The target is a metal-binding protein from Microbulbifer.

Target sequence: MLEGWVKRAFLSLMFAASLAGIAIAESTGNTAAMVVYKHPLCFCCNKWITHLKENDLETTSVFKVDMQGVKRKWGIPRGMEGCHTAIWHDRYVFEGHVPALHIQKFLASPPEGSVGLIVAGMPIGSPGMEDGEKFEPYNIYLLLKGGDYRLYARIEKPDET

Starting minibinder: NPNALNESEREKALGIIAIMVFRILQEQLAKRGLSITEDVESEVLQIIHNATEEYMAKNPDMTEEDIDAVVEMLAKELFDEVGRLVKEDAAQ

In silico complex, binder last:
């Protein structure tokens, strides 16, 4: 009986110290709508982040020197990597320059068994990769549990996004 | 100033400075038997990024030629703060 409240006082002191450490770690991450993992040299990522903000998708950035750990955790297939990896509520991954329109469409009606969307590489003219009138048609892939993927959408023109 | 970094160049410089400072701090800490682990990597990079942004905001006439000096200055200024964070991580 008396031992219970002594243990609670001791645990309260440990909680105070733990909360200070936890608060520091958690302030960087999973509370935002979208957490964007990026290398410090990824300047096209900043343009993509601006594109999301302009379309009412809030983000928080987390810097990484080694992006491969994040990509492995979320099952990004080799050869499908984008410049950055964005995580929505610790639930869905958006790899690379995925248009805000397709993110919003996906989130409104996620296909069964999906992990997220991928735009491989950095296609010229994708959101954040604008280069005058230049445009490289590109695919948006649906990533599935188990590592499979399939075509989600094909972008042939800049005005489709 | 005709050689001052424009907005795009300042963004690139920020990334370059952040990586160079990180590598210097990593090397200096390694001489003391310490490493920047995955657990604190992002926080260390955020500290460097914030300090670099603050410097650049106070120095609108910064040029590309200033980068190496800024890197050395920030590595010196941030060593104690980053060192404390890395030591606390190693103790856990």
């Amino acid at each position: 009986m008396l031992e219970g409240w002594v243990k609670r006082a001791f645990l309260s002191l440990m909680f105070a110290a733990s909360l200070a450490g936890i608060a520091i770690a958690e302030s960087t991450g999973n509370t935002a709508a979208m957490v964007v993992y990026k290398h410090p040299l990824c300047f096209c990522c900043n343009k993509w982040i601006t594109h999301l903000k302009e379309n009412d998708l809030e983000t928080t950035s987390v810097f990484k020197v080694d992006m491969q750990g994040v990509k492995r955790k979320w099952g990004i297939p080799r050869g499908m990597e984008g410049c950055h990896t964005a995580i929505w509520h610790d639930r869905y991954v958006f790899e690379g320059h995925v248009p805000a329109l397709h993110i919003q469409k996906f989130l409104a009606s996620p296909p069964e068994g999906s992990v997220g969307l991928i735009v491989a590489g950095m296609p010229i003219g994708s959101p954040g990769m604008e280069d005058g009138e230049k445009f490289e048609p590109y695919n948006i892939y649906l990533l599935l549990k188990g590592g499979d993927y399939r075509l989600y959408a094909r972008i042939e023109k800049p005005d489709e996004t | 100033n005709p050689n001052a970094l424009n907005e795009s160049e300042r963004e690139k410089a920020l990334g370059i400075i952040a990586i160079m400072v990180f590598r210097i701090l990593q090397e200096q800490l390694a001489k003391r038997g310490l490493s920047i682990t995955e657990d604190v990597e992002s926080e260390v990079l955020q500290i460097i990024h914030n300090a670099t942004e603050e410097y650049m905001a106070k120095n609108p006439d910064m040029t590309e030629e200033d980068i190496d000096a800024v890197v050395e200055m920030l590595a010196k200024e941030l060593f104690d703060e980053v060192g404390r964070l890395v030591k606390e991580d190693a103790a856990q």

All structures and binding effects described here are computed predictions, not measurements.

## Variant 1: K12T

The binder's Lys12, in helix 1, rests against the target's Phe43. With K12T, the predicted verdict is detrimental. The binder can no longer be placed reliably, perhaps because short, branched threonine cannot cover the aromatic ring as lysine's long carbon chain does.

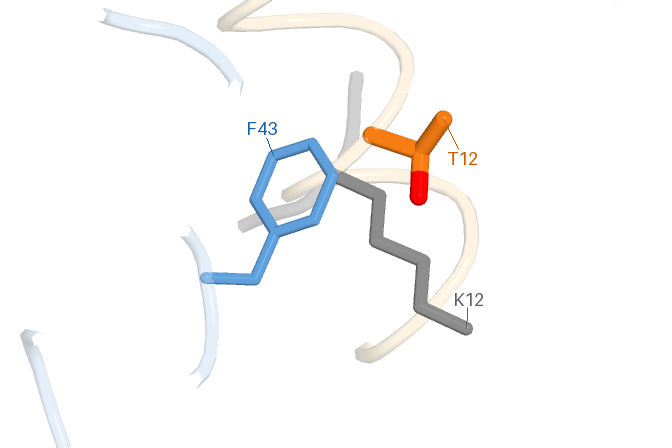
K12T beside the target's Phe43, with the old side chain gray, the new one orange and target residues blue. Only one of the repeated predictions is pictured each time, with dashes for its possible hydrogen bonds; the discussion ignores those that don't recur across predictions.

## Variant 2: G15Y

Gly15, also in binder helix 1, just grazes the target's Pro40 and Leu41. The G15Y change is predicted to compromise affinity. No dependable binding arrangement emerges, which suggests that the helix passes too close to the target loop to fit a ring here.

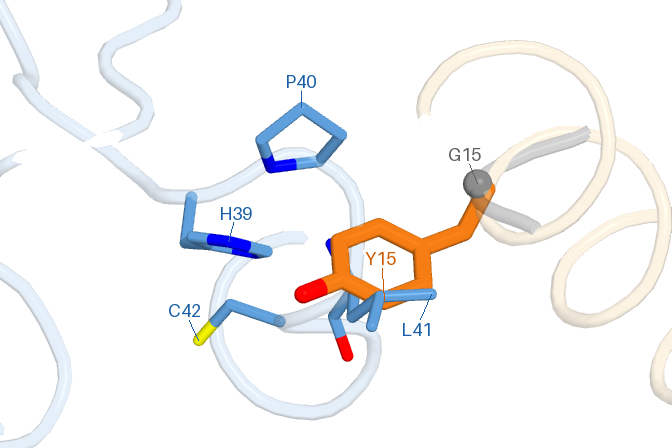
G15Y laid onto the earlier design's pose, with target residues His39, Pro40, Leu41 and Cys42.

## Variant 3: E41Y

The binder's Glu41, in helix 2, lies against the target's Lys64 and Val65. Variant E41Y has far lower predicted affinity than the best design so far. Its position on the target is uncertain. Losing a negative charge near Lys64 could be responsible, as could tyrosine's bulk.

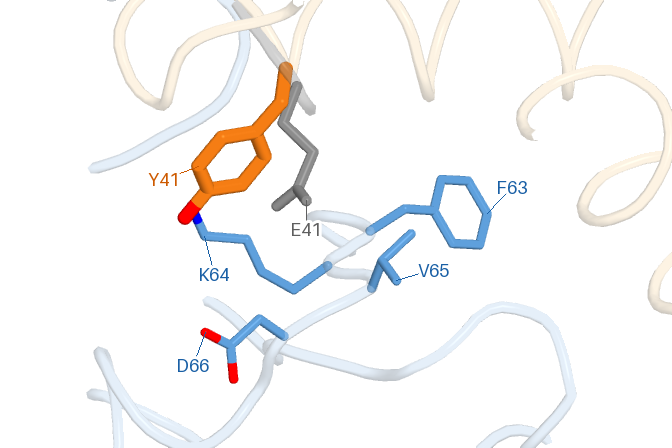
E41Y overlaid on the earlier design's pose, with target residues Phe63, Lys64, Val65 and Asp66.

## Variant 4: E43I

Glu43, in binder helix 2, makes no lasting contact with the target. E43I comes out as inconsequential for predicted binding and is not kept. The binder shifts, but isoleucine does not engage the target either, which probably explains the indifference.

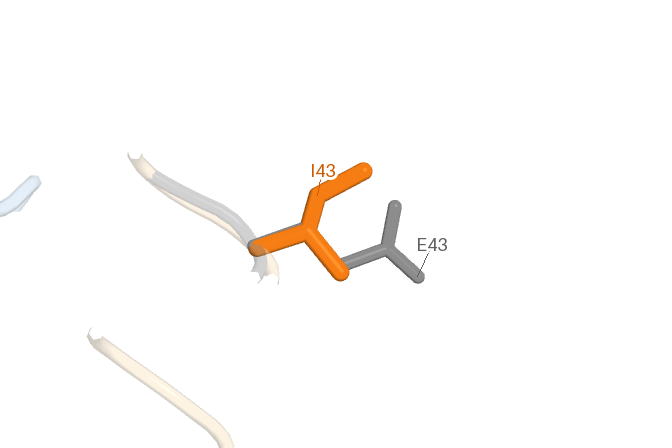
E43I with the old binder laid onto the new pose and no target residue close enough to draw.

## Variant 5: G15F

This change puts phenylalanine at the binder's Gly15, which skims the target's Pro40 and Leu41. G15F severely compromises modelled affinity. As with tyrosine, there is no reliable placement, so the likely problem is the large ring they share.

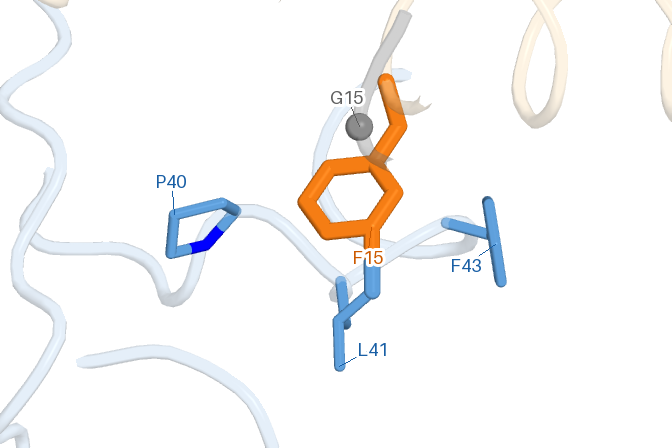
G15F with target residues Pro40, Leu41 and Phe43.

## Variant 6: F22L and K76A

The binder's Phe22, in helix 1, leans on the target's Val65, while its Lys76, in helix 3, has no stable target contact. With F22L and K76A, predicted affinity is far higher, and this becomes the best design so far.

The binder repositions, Leu22 only brushes Val65, and Ala76 stays out of contact. A smaller hydrophobic residue at position 22 may let the helices settle better, but neither change is tested alone, so the credit belongs to the pair.

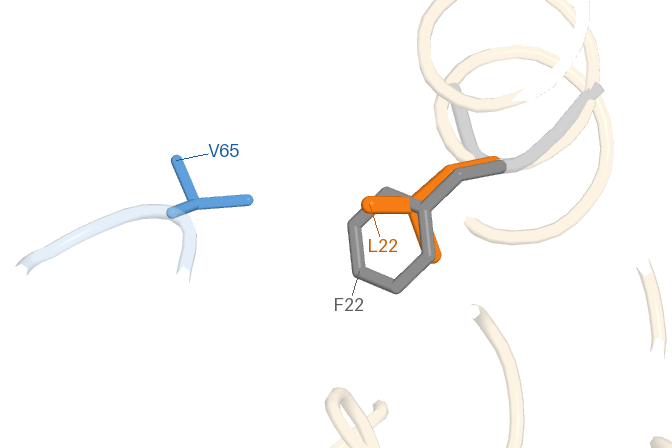
F22L beside the target's Val65, with the old binder laid onto the new pose.

## Variant 7: G83E

Gly83, in binder helix 3, has no regular partner on the target. The computed verdict on G83E is neutral, so glycine stays. Glutamate finds no partner either, and its greater preference for helices brings no evident benefit.

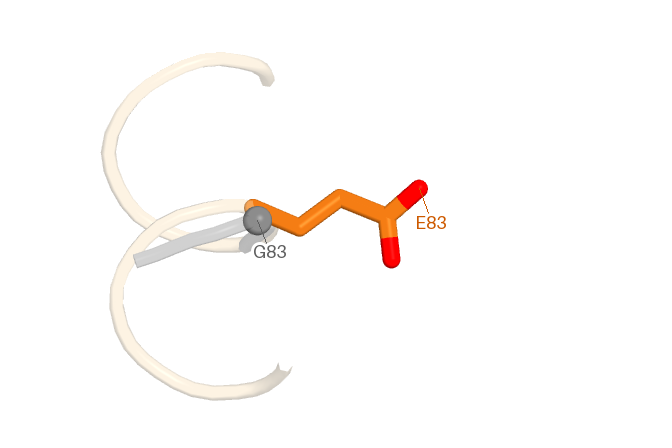
G83E, with no target residue near enough to show.

## Variant 8: I36M

Ile36 sits in a binder loop without consistently touching the target. I36M boosts predicted affinity and is carried forward. Met36 is likewise out of contact, but the binder's Asp39 gains a salt bridge to the target's Lys64. The effect may be indirect, with unbranched methionine letting the start of helix 2 adjust.

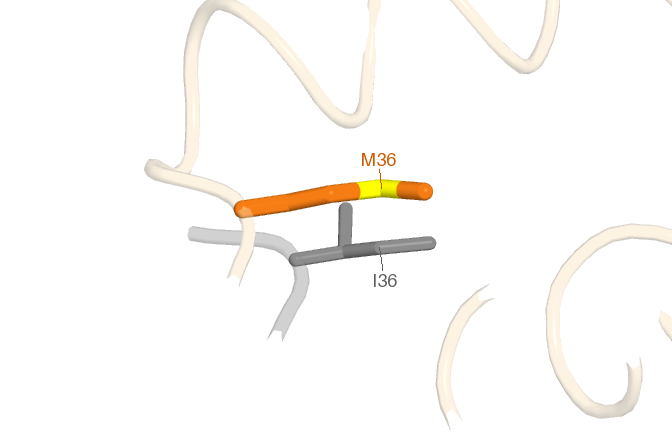
I36M, with no target residue within drawing range.

## Variant 9: A18M

The binder's Ala18, in helix 1, only just reaches the target's Pro40. Variant A18M has higher modelled affinity than the best design so far and replaces it.

Met18 nestles against both Pro40 and Phe63 of the target, plausibly filling a hydrophobic gap that alanine leaves open. Elsewhere, the binder's Glu11 gains packing against the target's Asn46, while binder Gln46 loses its packing against Phe63.

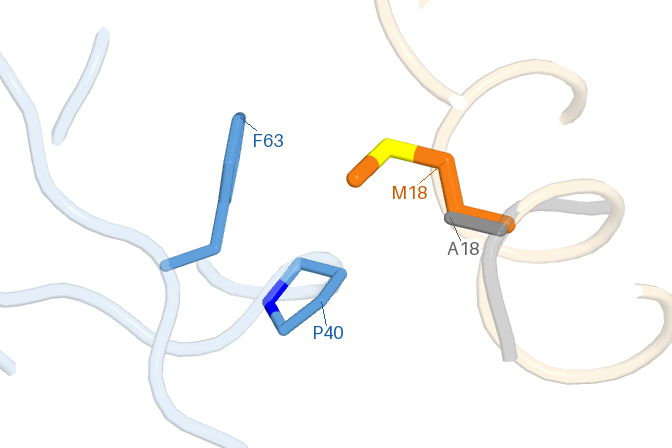
A18M with target residues Pro40 and Phe63.

## Variant 10: L45F

Leu45, in binder helix 2, now sits against the target's Pro40 and Phe63. L45F is judged detrimental to predicted binding. Phe45 keeps both partners and adds the target's Val65, but the binder moves and its Ile19 loses contact with the target's His39. The ring may be gaining its room at the expense of helix 1.

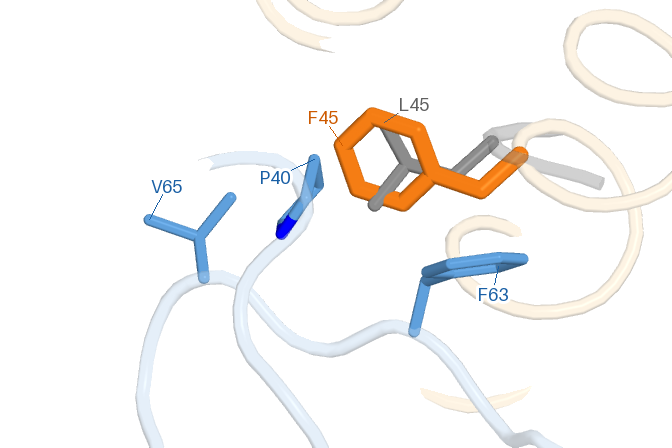
L45F with target residues Pro40, Phe63 and Val65.

## Variant 11: L45W and Q46T

In binder helix 2, Leu45 contacts the target's Pro40 and Phe63, and Gln46 lightly touches the target's Ser61 and Phe63. Together, L45W and Q46T sharply reduce computed affinity. The model gives no trustworthy placement. Crowding by tryptophan would fit the L45F result, although threonine, a poorer helix former, may contribute.

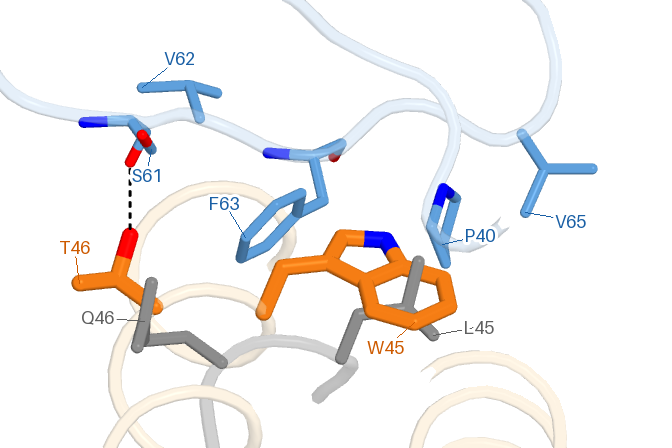
L45W and Q46T with target residues Pro40, Ser61, Val62, Phe63 and Val65.

## Variant 12: I16V and E38F

The binder's Ile16, in helix 1, grazes the target's Leu41, and its Glu38, in helix 2, lies near the target's similarly negative Asp66. With I16V and E38F, expected affinity is lower than for the best design so far.

Val16 still grazes Leu41, Phe38 only brushes the target's Lys64 and Asp66, and binder Glu11 loses its packing against target Asn46. Any relief of charge repulsion seems to be outweighed, but the loss cannot be assigned to either change.

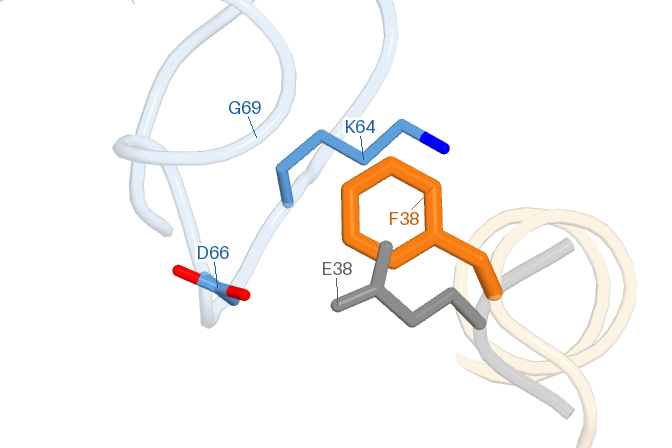
E38F with target residues Lys64, Asp66 and Gly69.

## Variant 13: M18E

The binder's Met18 spans the target's Pro40 and Phe63. For M18E, the predicted verdict is strongly detrimental. No convincing complex results, probably because burying a carboxylate against two nonpolar rings strips away its water without supplying a polar partner.

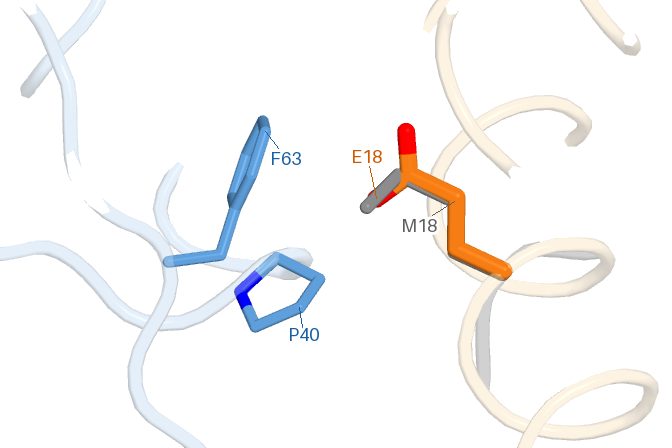
M18E with target residues Pro40 and Phe63.

## Variant 14: K12L

Here leucine replaces the binder's Lys12, which lies along the target's Phe43. K12L leaves predicted affinity about the same and is not adopted.

Leu12 still covers Phe43, suggesting that this contact needs hydrocarbon more than charge. The binder's Glu11 loses its hydrogen bond and packing with target Asn46, and binder Leu45 loses target Pro40, at no apparent net cost.

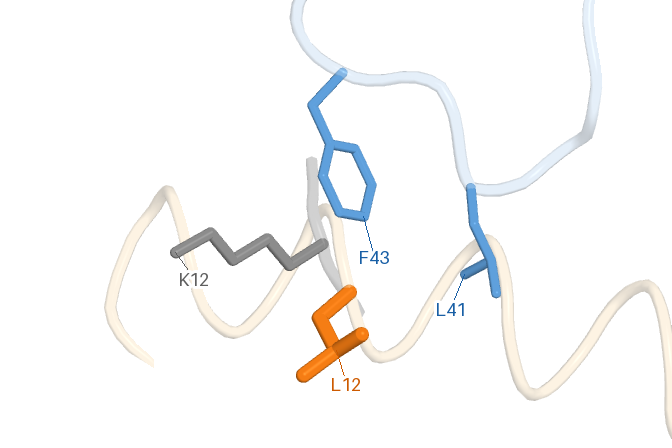
K12L with target residues Leu41 and Phe43.

## Variant 15: L45M

Methionine takes the place of the binder's Leu45, which touches the target's Pro40 and Phe63. Variant L45M has lower computed affinity than the best design so far.

Met45 keeps those contacts and adds the target's Lys64 and Val65, yet binder Ile19 again loses target His39. As with phenylalanine, reaching farther from helix 2 may disturb the fit of helix 1.

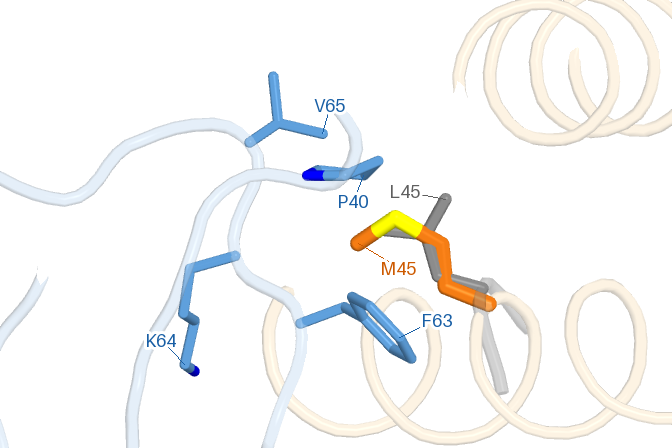
L45M with target residues Pro40, Phe63, Lys64 and Val65.

## Variant 16: E43I

In the best design so far, the binder's Glu43 still lacks a steady target partner. On this background, E43I is again inconsequential in the prediction and is left out. Ile43 makes no lasting contact, and although binder Gln46 regains packing against target Phe63, that appears to add little.

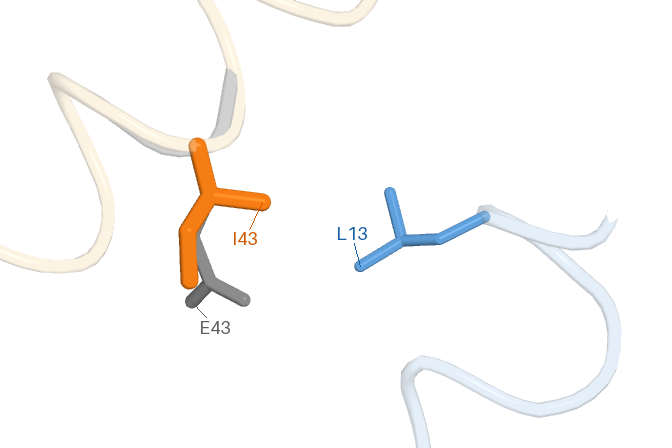
E43I with the target's Leu13, the old binder laid onto the new pose.

## Variant 17: I24R and E64A

Neither Ile24 in binder helix 1 nor Glu64 in binder helix 3 holds a target contact. I24R and E64A together spare modelled affinity and are not carried forward. Both new residues remain off the interface. Binder Glu11 loses packing against target Asn46, and binder Asp39 loses its salt bridge to target Lys64, so neither interaction looks essential.

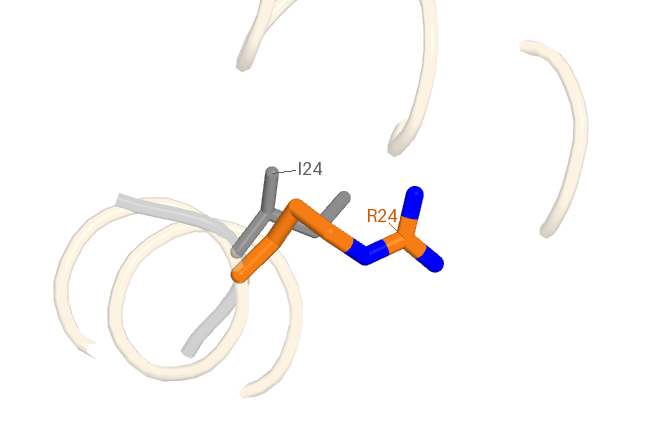
I24R, with no target residue close enough to appear.

## Variant 18: K12R

Arginine replaces the binder's Lys12, the neighbor of the target's Phe43. Variant K12R is similar in predicted affinity to the best design so far, so lysine stays. Arg12 maintains the Phe43 contact, presumably because it too has the reach, while binder Glu11 loses packing against target Asn46.

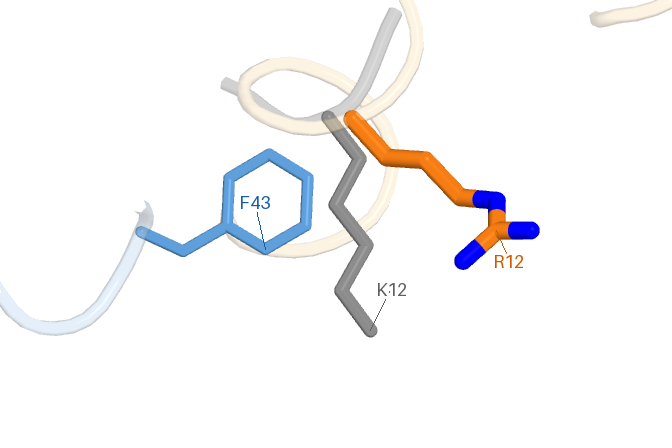
K12R beside the target's Phe43.

## What the predictions favor

The best design overall is variant 9, which carries A18M, F22L, I36M and K76A and is predicted to bind far better than the start.

Final sequence: NPNALNESEREKALGIIMIMVLRILQEQLAKRGLSMTEDVESEVLQIIHNATEEYMAKNPDMTEEDIDAVVEMLAAELFDEVGRLVKEDAAQ

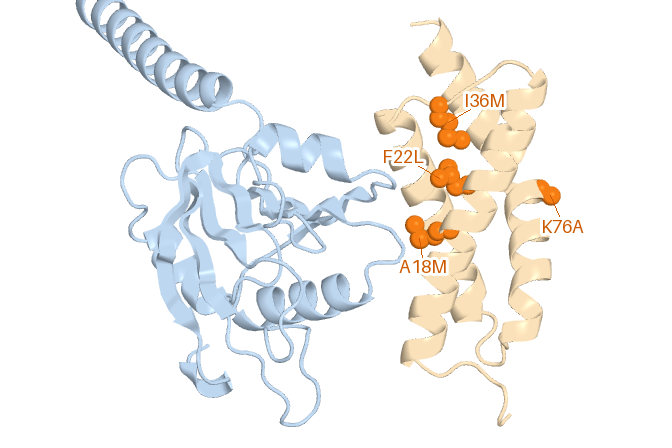
The final complex, with the target pale blue, the binder pale orange and side chains that differ from the start as orange spheres.

The predictions favor a closely fitted hydrophobic patch over the target's Pro40 and Phe63. The binder's Met18 and Leu45 touch both, flanked by its Ile19 against target His39, Pro40 and Leu41, and its His49 against Phe63. Of the residues tried, methionine suits binder position 18 and leucine suits 45. Position 12 appears to need enough reach to cover the target's Phe43, which lysine, arginine and leucine all provide.

Polar contacts surround this patch. Binder Ser42 hydrogen bonds to the backbone of target Phe63, binder Glu11 hydrogen bonds to target Asn46, and binder Asp39 pairs with target Lys64, though the last two interactions seem dispensable. The predictions also favor Met36 and the combination of Leu22 and Ala76 in the binder, despite little or no direct contact.

On the binder, they argue against aromatic rings at 15, tyrosine at 41, threonine at 12, a negative charge at 18, and I16V combined with E38F. They also disfavor longer or bulkier residues at 45, even when these touch more of the target.